Q: The target is Late endosomal/lysosomal adaptor and MAPK and MTOR activator 5, from Kazachstania.

Target sequence: MSESATDKGNKPLGTLIFDENNNILLCSGIGKSRKQDIIQLATLHVDDEGFAMVEDKQAGLTVSLFRDEDMTTVVYTKT

Starting minibinder: QEEEEEEEEMSEEVREALQAIKRAIKQGASRRTILRDILKYILKALRKGGAAAALELLEFLEELLEEEEEEEEKQ

Co-folded model of the target and the binder:
């Protein structure tokens, strides 16, 4: 499996922020076309710091998520 | 001049976030750590300055990360 080691995977390509009632508080970039991800992301388990990171191999994206008590922030980056 | 105080407060949050992320990158922090910081600062910006502040931070982050890659080597 070849990959370009020079590419950074930190640049935000899109964002979603939603509350515990699944109201979208902010969406940007490719997050605007991925609003339905909230259904699955709302149930994603996070670690002790409230952080989770999963890959969407179909889209070549890494989905990073931070959950506070009442809000969840999602960022999409290139894998 | 009174509006400057509100704009400075929102700009201060964005500047603080950018500096923290720049520091983590410079120190060689892992991708996981950088992404965690990005997420936490975006949420903080939203809580203090609303969607406008969060979006402004995102725009600066995109430019920051793109500029760093271009500066490394082009010719």
């Amino acid at each position: 499996m070849s990959e370009s080691a020079t590419d950074k995977g930190n640049k935000p390509l899109g964002t979603l922020i939603f509350d515990e009632n699944n109201n979208i508080l902010l969406c940007s970039g490719i997050g605007k076309s991925r609003k339905q991800d909230i259904i699955q992301l709302a149930t994603l388990h996070v670690d002790d710091e409230g952080f989770a990171m999963v890959e969407d191999k179909q889209a070549g994206l890494t989905v990073s998520l931070f959950r506070d008590e009442d809000m969840t922030t999602v960022v999409y980056t290139k894998t | 001049q009174e509006e400057e105080e509100e704009e400075e407060e929102m700009s201060e949050e964005v500047r603080e976030a950018l500096q923290a992320i720049k520091r983590a990158i410079k120190q060689g922090a892992s991708r996981r750590t950088i992404l965690r910081d990005i997420l936490k600062y975006i949420l903080k910006a939203l809580r203090k300055g609303g969607a406008a502040a969060a979006l402004e931070l995102l725009e600066f982050l995109e430019e920051l990360l793109e500029e760093e890659e271009e500066e490394e080597e082009k010719q």

A: The structures and binding outcomes here are all computed predictions, with no measurements behind them.

Q: What does the first step, I38Q+L43Q, do to the binder?

A: It outperforms the start in silico, and both mutations carry forward. Binder Ile38 only grazes the target, whereas Gln38 hydrogen-bonds to the backbone of target Asn10. Binder Gln43 keeps leucine's packing against target Phe66 and Met71, loses contact with Asp68 and hydrogen-bonds to Thr73. Glutamine's amide plausibly suits these polar partners, though neither mutation is tested alone.

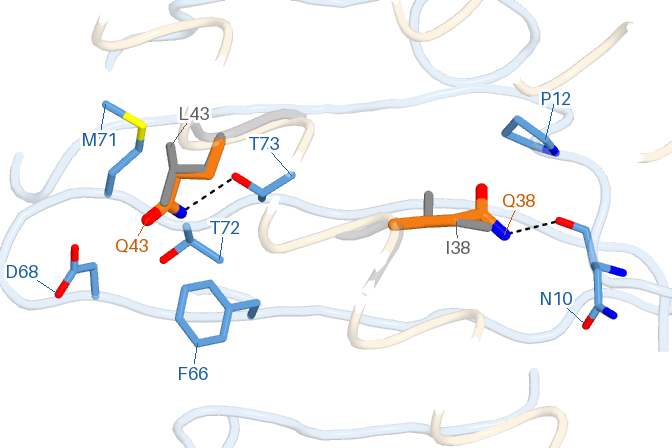
L43Q and I38Q near target Asn10, Phe66, Met71 and Thr73, with old side chains gray, new ones orange and target residues blue. These views use one predicted model apiece and draw its polar contacts as dashes; the text follows the consensus of the predictions, so the two can differ.

Q: What about R47E+L58H+L61T+L65I?

A: This is expected to be a much weaker binder than the best design so far. Binder Arg47 forms salt bridges with target Asp68 and Asp70; glutamate loses them and probably repels those acids. The binder's third helix also gives up contacts with target Thr15, Asn10 and Lys11.

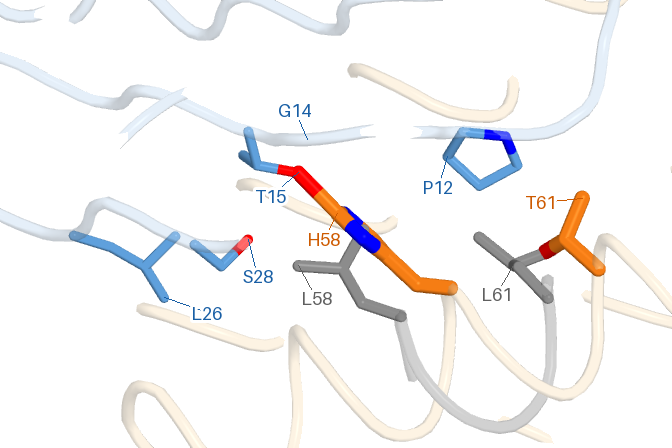
L58H and L61T near target Pro12 and Thr15.

Q: How does R31S+L35M+K40R+L65I fare?

A: It underperforms by a wide margin in silico. Binder Arg31 hydrogen-bonds to target Thr62, Thr77 and the backbones of Gly9 and Lys78, while the short serine makes no lasting contact. Binder Gln38 also loses its backbone bond. Broader packing by binder Met35 apparently cannot compensate.

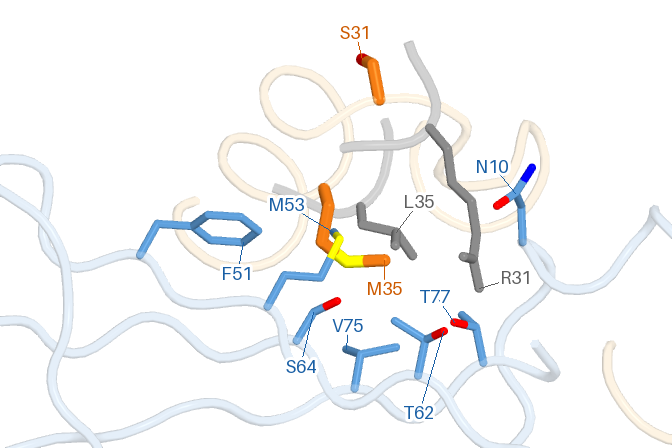
R31S and L35M near target Phe51, Met53, Thr62 and Thr77.

Q: And R31S+R47K+L65D+E66D?

A: A weaker binder is expected. The hydrogen bonds of binder Arg31 disappear again, and Lys47 pairs with target Asp68 but not Asp70. These losses may outweigh a new bond from binder Asp65 to the backbone of target Lys11. Binder Asp66 preserves the salt bridge to that lysine.

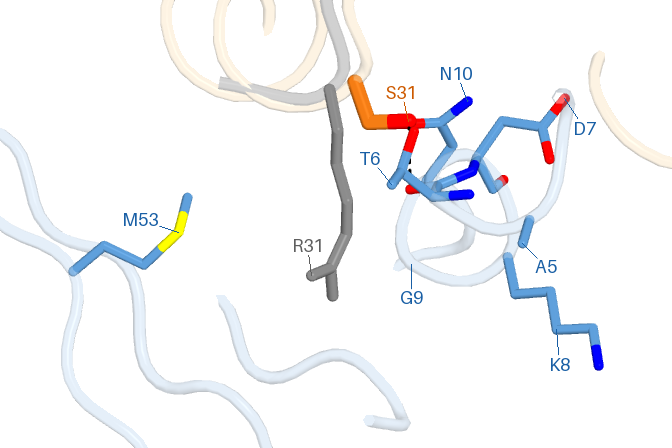
R31S near target Thr6, Gly9 and Asn10.

Q: What happens with L35Y+L39Y+K40D+E66F?

A: It heavily underperforms in silico, with no reliable pose from which to read new contacts. Binder Leu39 normally lies against the target's strands, including Phe51, Phe66 and Val75. Tyrosines at binder positions 35 and 39 may crowd that surface, and binder Phe66 cannot keep the salt bridge to target Lys11.

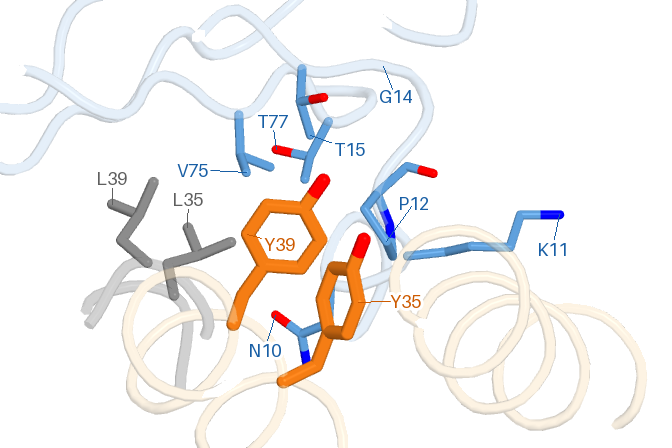
L39Y and L35Y overlaid on the earlier design's pose, near target Asn10, Val75 and Thr77.

Q: What comes of R31E+L35M+L39M+K40R?

A: It is expected to be a weaker binder. Binder Met39 touches the same residues as leucine, but Glu31 replaces arginine's network with a backbone hydrogen bond to target Asn10. Binder Ile42 also loses target Thr73, and binder Arg47 its bridge to target Asp68, so the cost may be spread out.

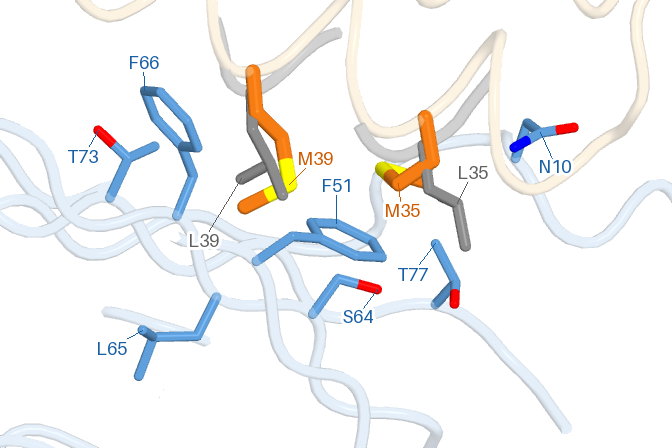
L39M and L35M near target Phe51, Ser64 and Phe66.

Q: How about L46P+L58I+L61F+L65V?

A: In silico, it falls far behind the best design so far. Binder Leu46 rests on target Ile17, Leu25 and Met71. Proline loses this hydrophobic patch and, lacking a backbone NH, may disturb the helix. Binder Val65 also only brushes target Asn10 and Lys11, where leucine packs.

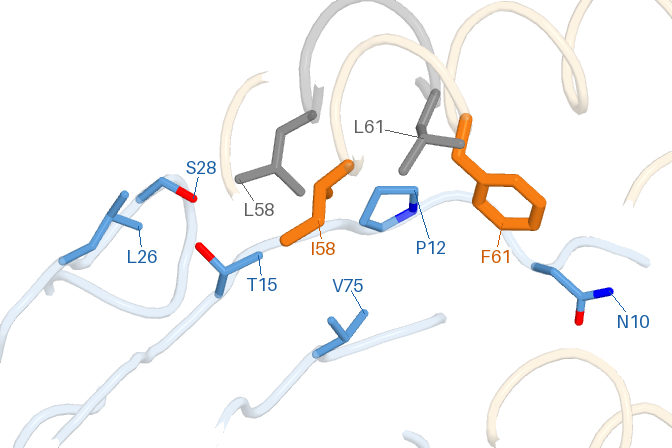
L58I and L61F near target Pro12 and Thr15.

Q: What does Q38H+Q43M give?

A: A much weaker binder is expected, and its placement is uncertain. The binder gives up the glutamines that bond to target Asn10 and Thr73. Methionine has no side-chain hydrogen-bond donor, and histidine's ring may not reproduce glutamine's geometry.

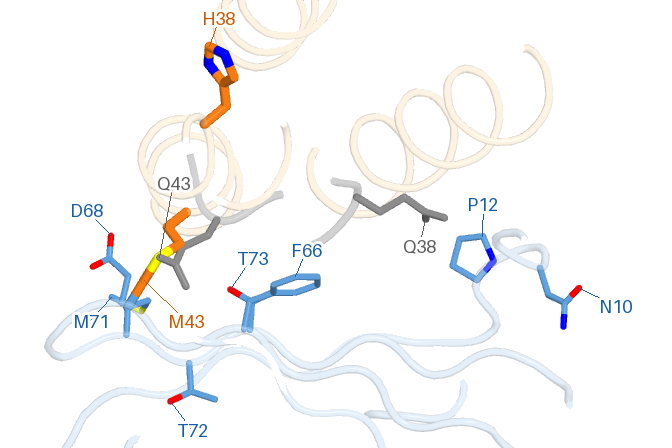
Q43M and Q38H near target Asn10, Met71 and Thr73.

Q: And the step L35Y+L39F+E62K+E66Q?

A: It underperforms severely in silico, without a dependable pose. Aromatic rings at binder positions 35 and 39 may again be too bulky. The other mutations remove the binder's acids beside target Lys11 and add a positive charge there, which could also contribute.

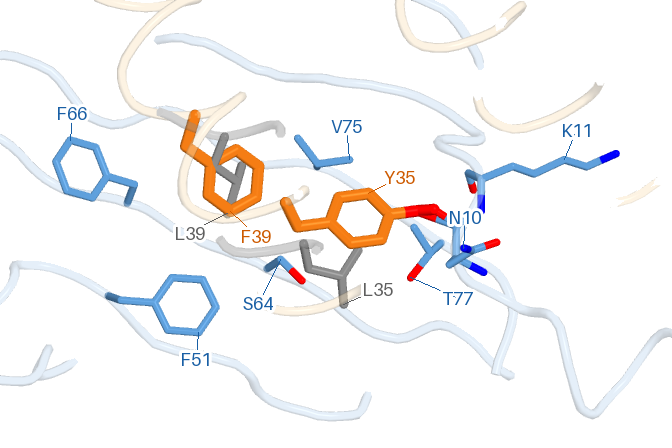
L39F and L35Y near target Phe51, Phe66 and Val75.

Q: Where does I34H+L65S land?

A: It underperforms in silico. Binder Ile34 and Leu65 both lean on target Asn10, and neither replacement does. Binder Arg31 also loses its bonds to target Gly9, Thr62 and Thr77, suggesting that nearby packing helps position it.

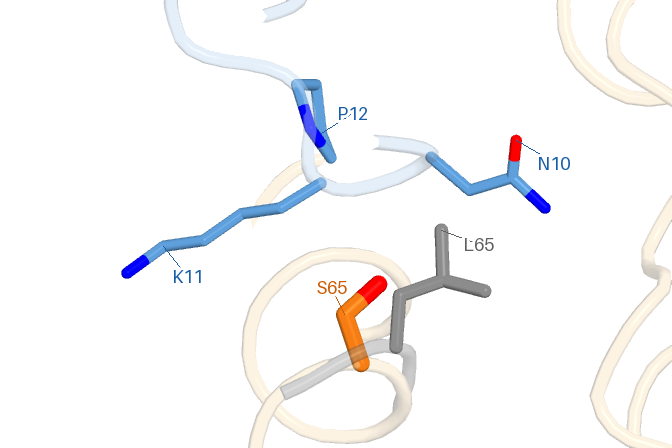
L65S near target Asn10, Lys11 and Pro12.

Q: What about R36D+Q38H+I42F+L46Y?

A: This is expected to be a far weaker binder, and no trustworthy pose emerges. Aspartate cannot replace the salt bridge from binder Arg36 to target Glu49, and the glutamine bonding to target Asn10 is gone. The larger rings may also fit poorly against target Thr73, Ile17 and Leu25.

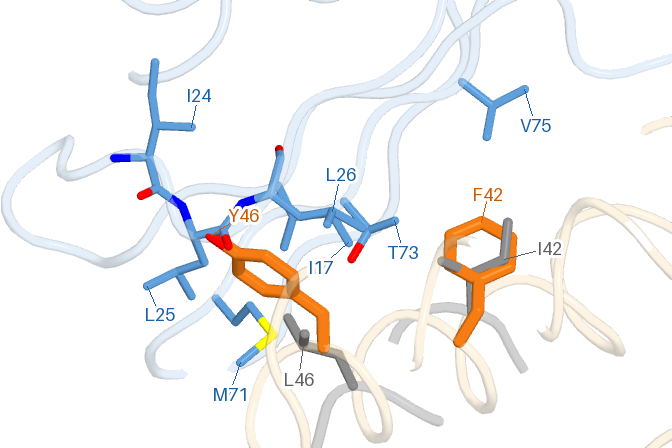
I42F and L46Y overlaid on the earlier design's pose, near target Ile17, Leu25, Met71 and Thr73.

Q: How does L35S+K40Y do?

A: It underperforms sharply in silico. Binder Tyr40 contacts target Phe66 as lysine does, but binder Ser35 loses leucine's contact with target Met53. Binder Arg31 also lets go of its bonds to target Gly9, Thr62 and Thr77. Serine may be too small and polar to support this region.

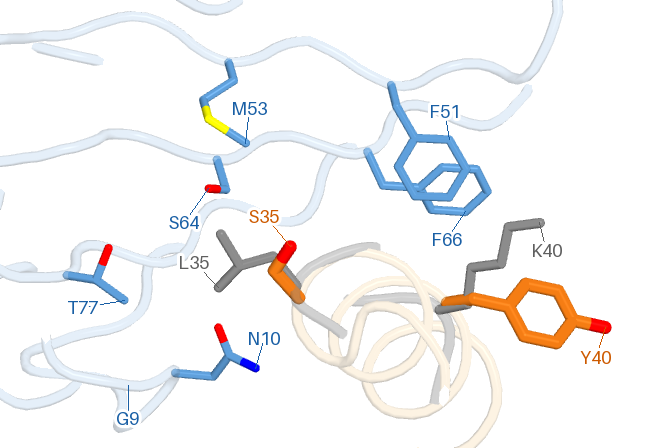
L35S and K40Y near target Phe51, Met53 and Phe66.

Q: What follows from R31L+L39D+K40L+E62Q?

A: A far weaker binder is expected, with no well-defined pose. Leucine cannot make the side-chain hydrogen bonds of binder Arg31, and Asp39 would press a charge against a largely hydrophobic target surface. Either could be costly.

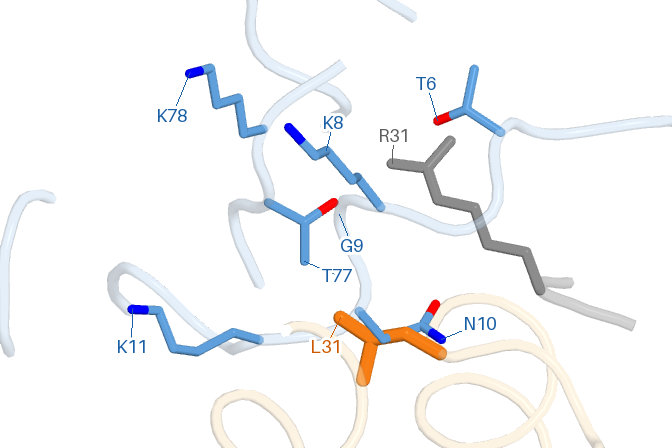
R31L overlaid on the earlier design's pose, near target Gly9, Thr77 and Lys78.

Q: And L35P+L39V+L55I+E66G?

A: It greatly underperforms in silico and cannot be placed reliably. Proline and glycine both tend to destabilize helices, and glycine removes the charge that pairs with target Lys11. Binder Val39 may also be too short to cover the strands as leucine does.

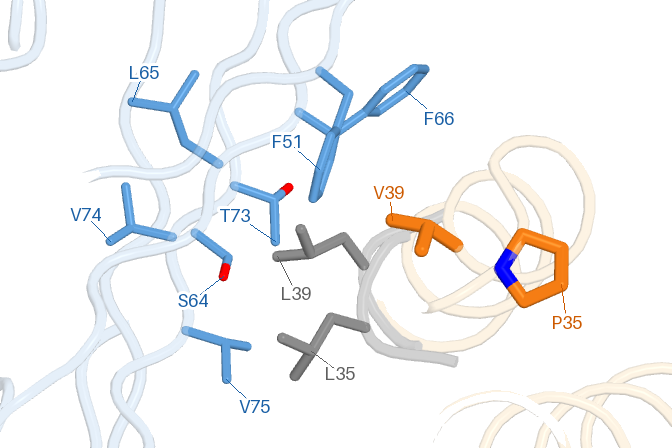
L39V and L35P overlaid on the earlier design's pose, near target Phe51, Phe66 and Val75.

Q: What does L39Y+Q43Y+L46M+L58V do?

A: It is expected to be a much weaker binder. Binder Tyr39 gains a hydrogen bond to target Ser64 but loses target Leu65, Phe66, Thr73 and Val74. Binder Tyr43 lacks glutamine's bond to target Thr73, and binder Arg31 loses much of its network. The rings may change how the helix sits.

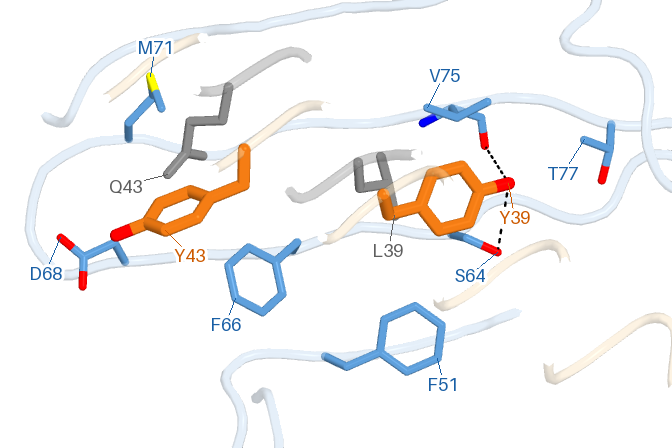
L39Y and Q43Y near target Phe51, Ser64, Asp68 and Met71.

Q: How about R32K+L35V+L58I+E69T?

A: It outperforms the best design so far in silico, and all these mutations carry forward. Binder Lys32 loses arginine's salt bridge to target Asp47, but binder Arg36 takes it up, and Lys40 gains contact with target Phe51. Binder Val35 leaves target Met53 and only skims Gly9, Asn10, Ser64 and Thr77. Binder Ile58 keeps target Thr15 but not Pro12, and binder Thr69 has no stable contact. The mutated residues touch less overall, so their contacts do not readily explain the gain.

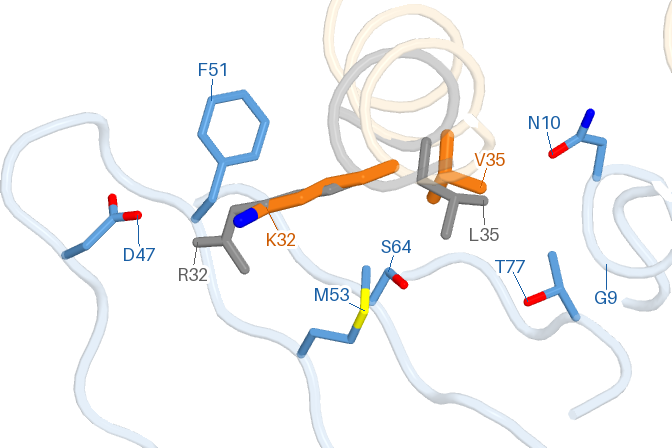
L35V and R32K near target Asn10, Asp47, Phe51 and Met53.

Q: What happens with L39Q+E62K?

A: A much weaker binder is expected, with no convincing pose. Glutamine puts a polar amide where binder Leu39 meets hydrophobic strand residues, a likely penalty. The charge reversal at binder Glu62, beside target Pro12, may share the blame.

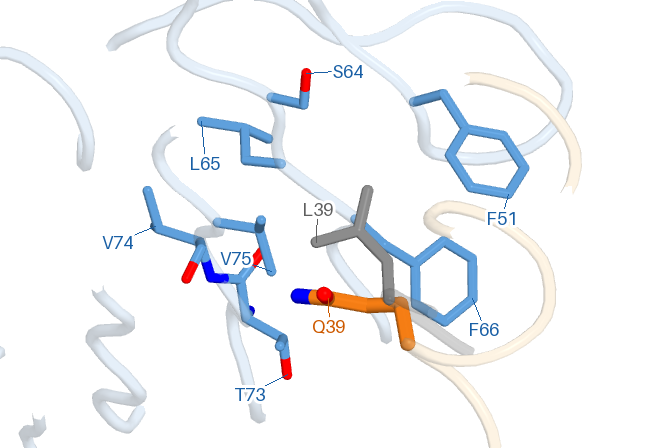
L39Q overlaid on the earlier design's pose, near target Phe51, Phe66 and Val75.

Q: And V35M+E62Q?

A: It underperforms in silico. Binder Met35 packs more widely than valine, reaching target Phe51, Met53 and Val75, and binder Gln62 bonds to the backbone of target Pro12. However, binder Arg36 loses its bridge to target Asp47, and binder Lys40 loses target Phe51. The added contacts may come at their neighbors' expense.

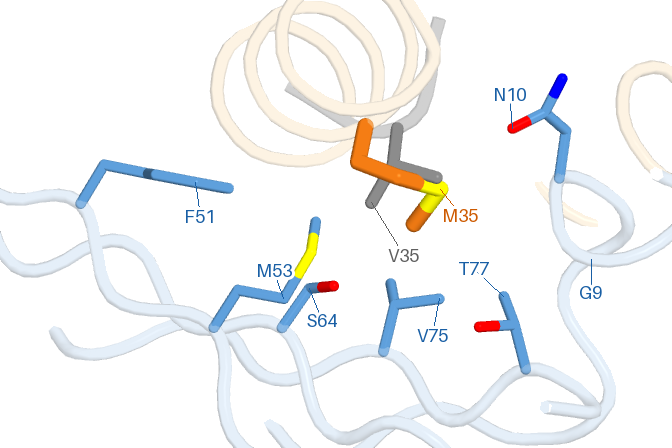
V35M near target Phe51, Met53, Ser64 and Val75.

Q: Which design is best overall?

A: The one carrying R32K+L35V+I38Q+L43Q+L58I+E69T. It is expected to be a stronger binder than the start, and its interface is predicted with confidence.

Final sequence: QEEEEEEEEMSEEVREALQAIKRAIKQGASRKTIVRDQLKYIQKALRKGGAAAALELIEFLEELLEEETEEEEKQ

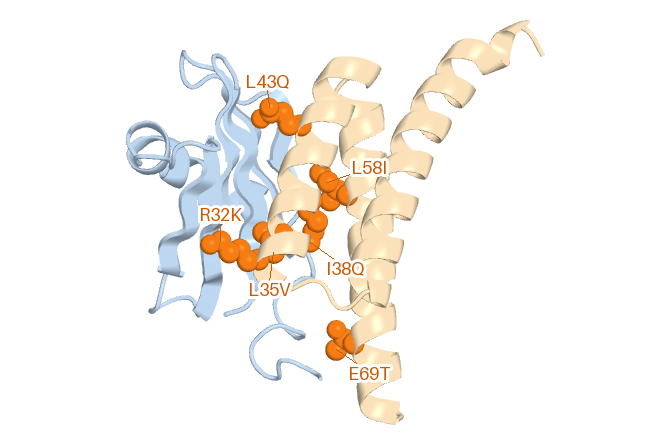
The whole final complex, with the target pale blue, the binder pale orange and side chains that differ from the start as orange spheres.

Q: What does this target want from a binder?

A: The predictions favor a helix that lays aliphatic side chains on the target's strands: binder Leu39 against target Phe51, Phe66 and Val75, binder Ile42 against target Thr73, and binder Leu46 against target Ile17, Leu25 and Met71.

Around that core, they favor long polar side chains. Binder Arg31 and Gln38 bond to the target backbone at Gly9, Lys78 and Asn10, and binder Gln43 bonds to target Thr73. Charges are complementary: binder Arg36 meets target Asp47 and Glu49, binder Arg47 meets target Asp68 and Asp70, and binder Glu66 meets target Lys11. Hydrophobic binder residues Ile34, Leu61 and Leu65 cover the target's loop from Asn10 to Pro12.

At binder position 35, the best design has a compact valine, and extra contacts do not guarantee a better prediction. Designs fare worse in silico with aromatic or polar residues at binder positions 35 and 39, prolines in the main helix, reversed charges at the salt bridges, or a replacement for Arg31. Because the mutations come in groups, these preferences for individual positions remain inferences.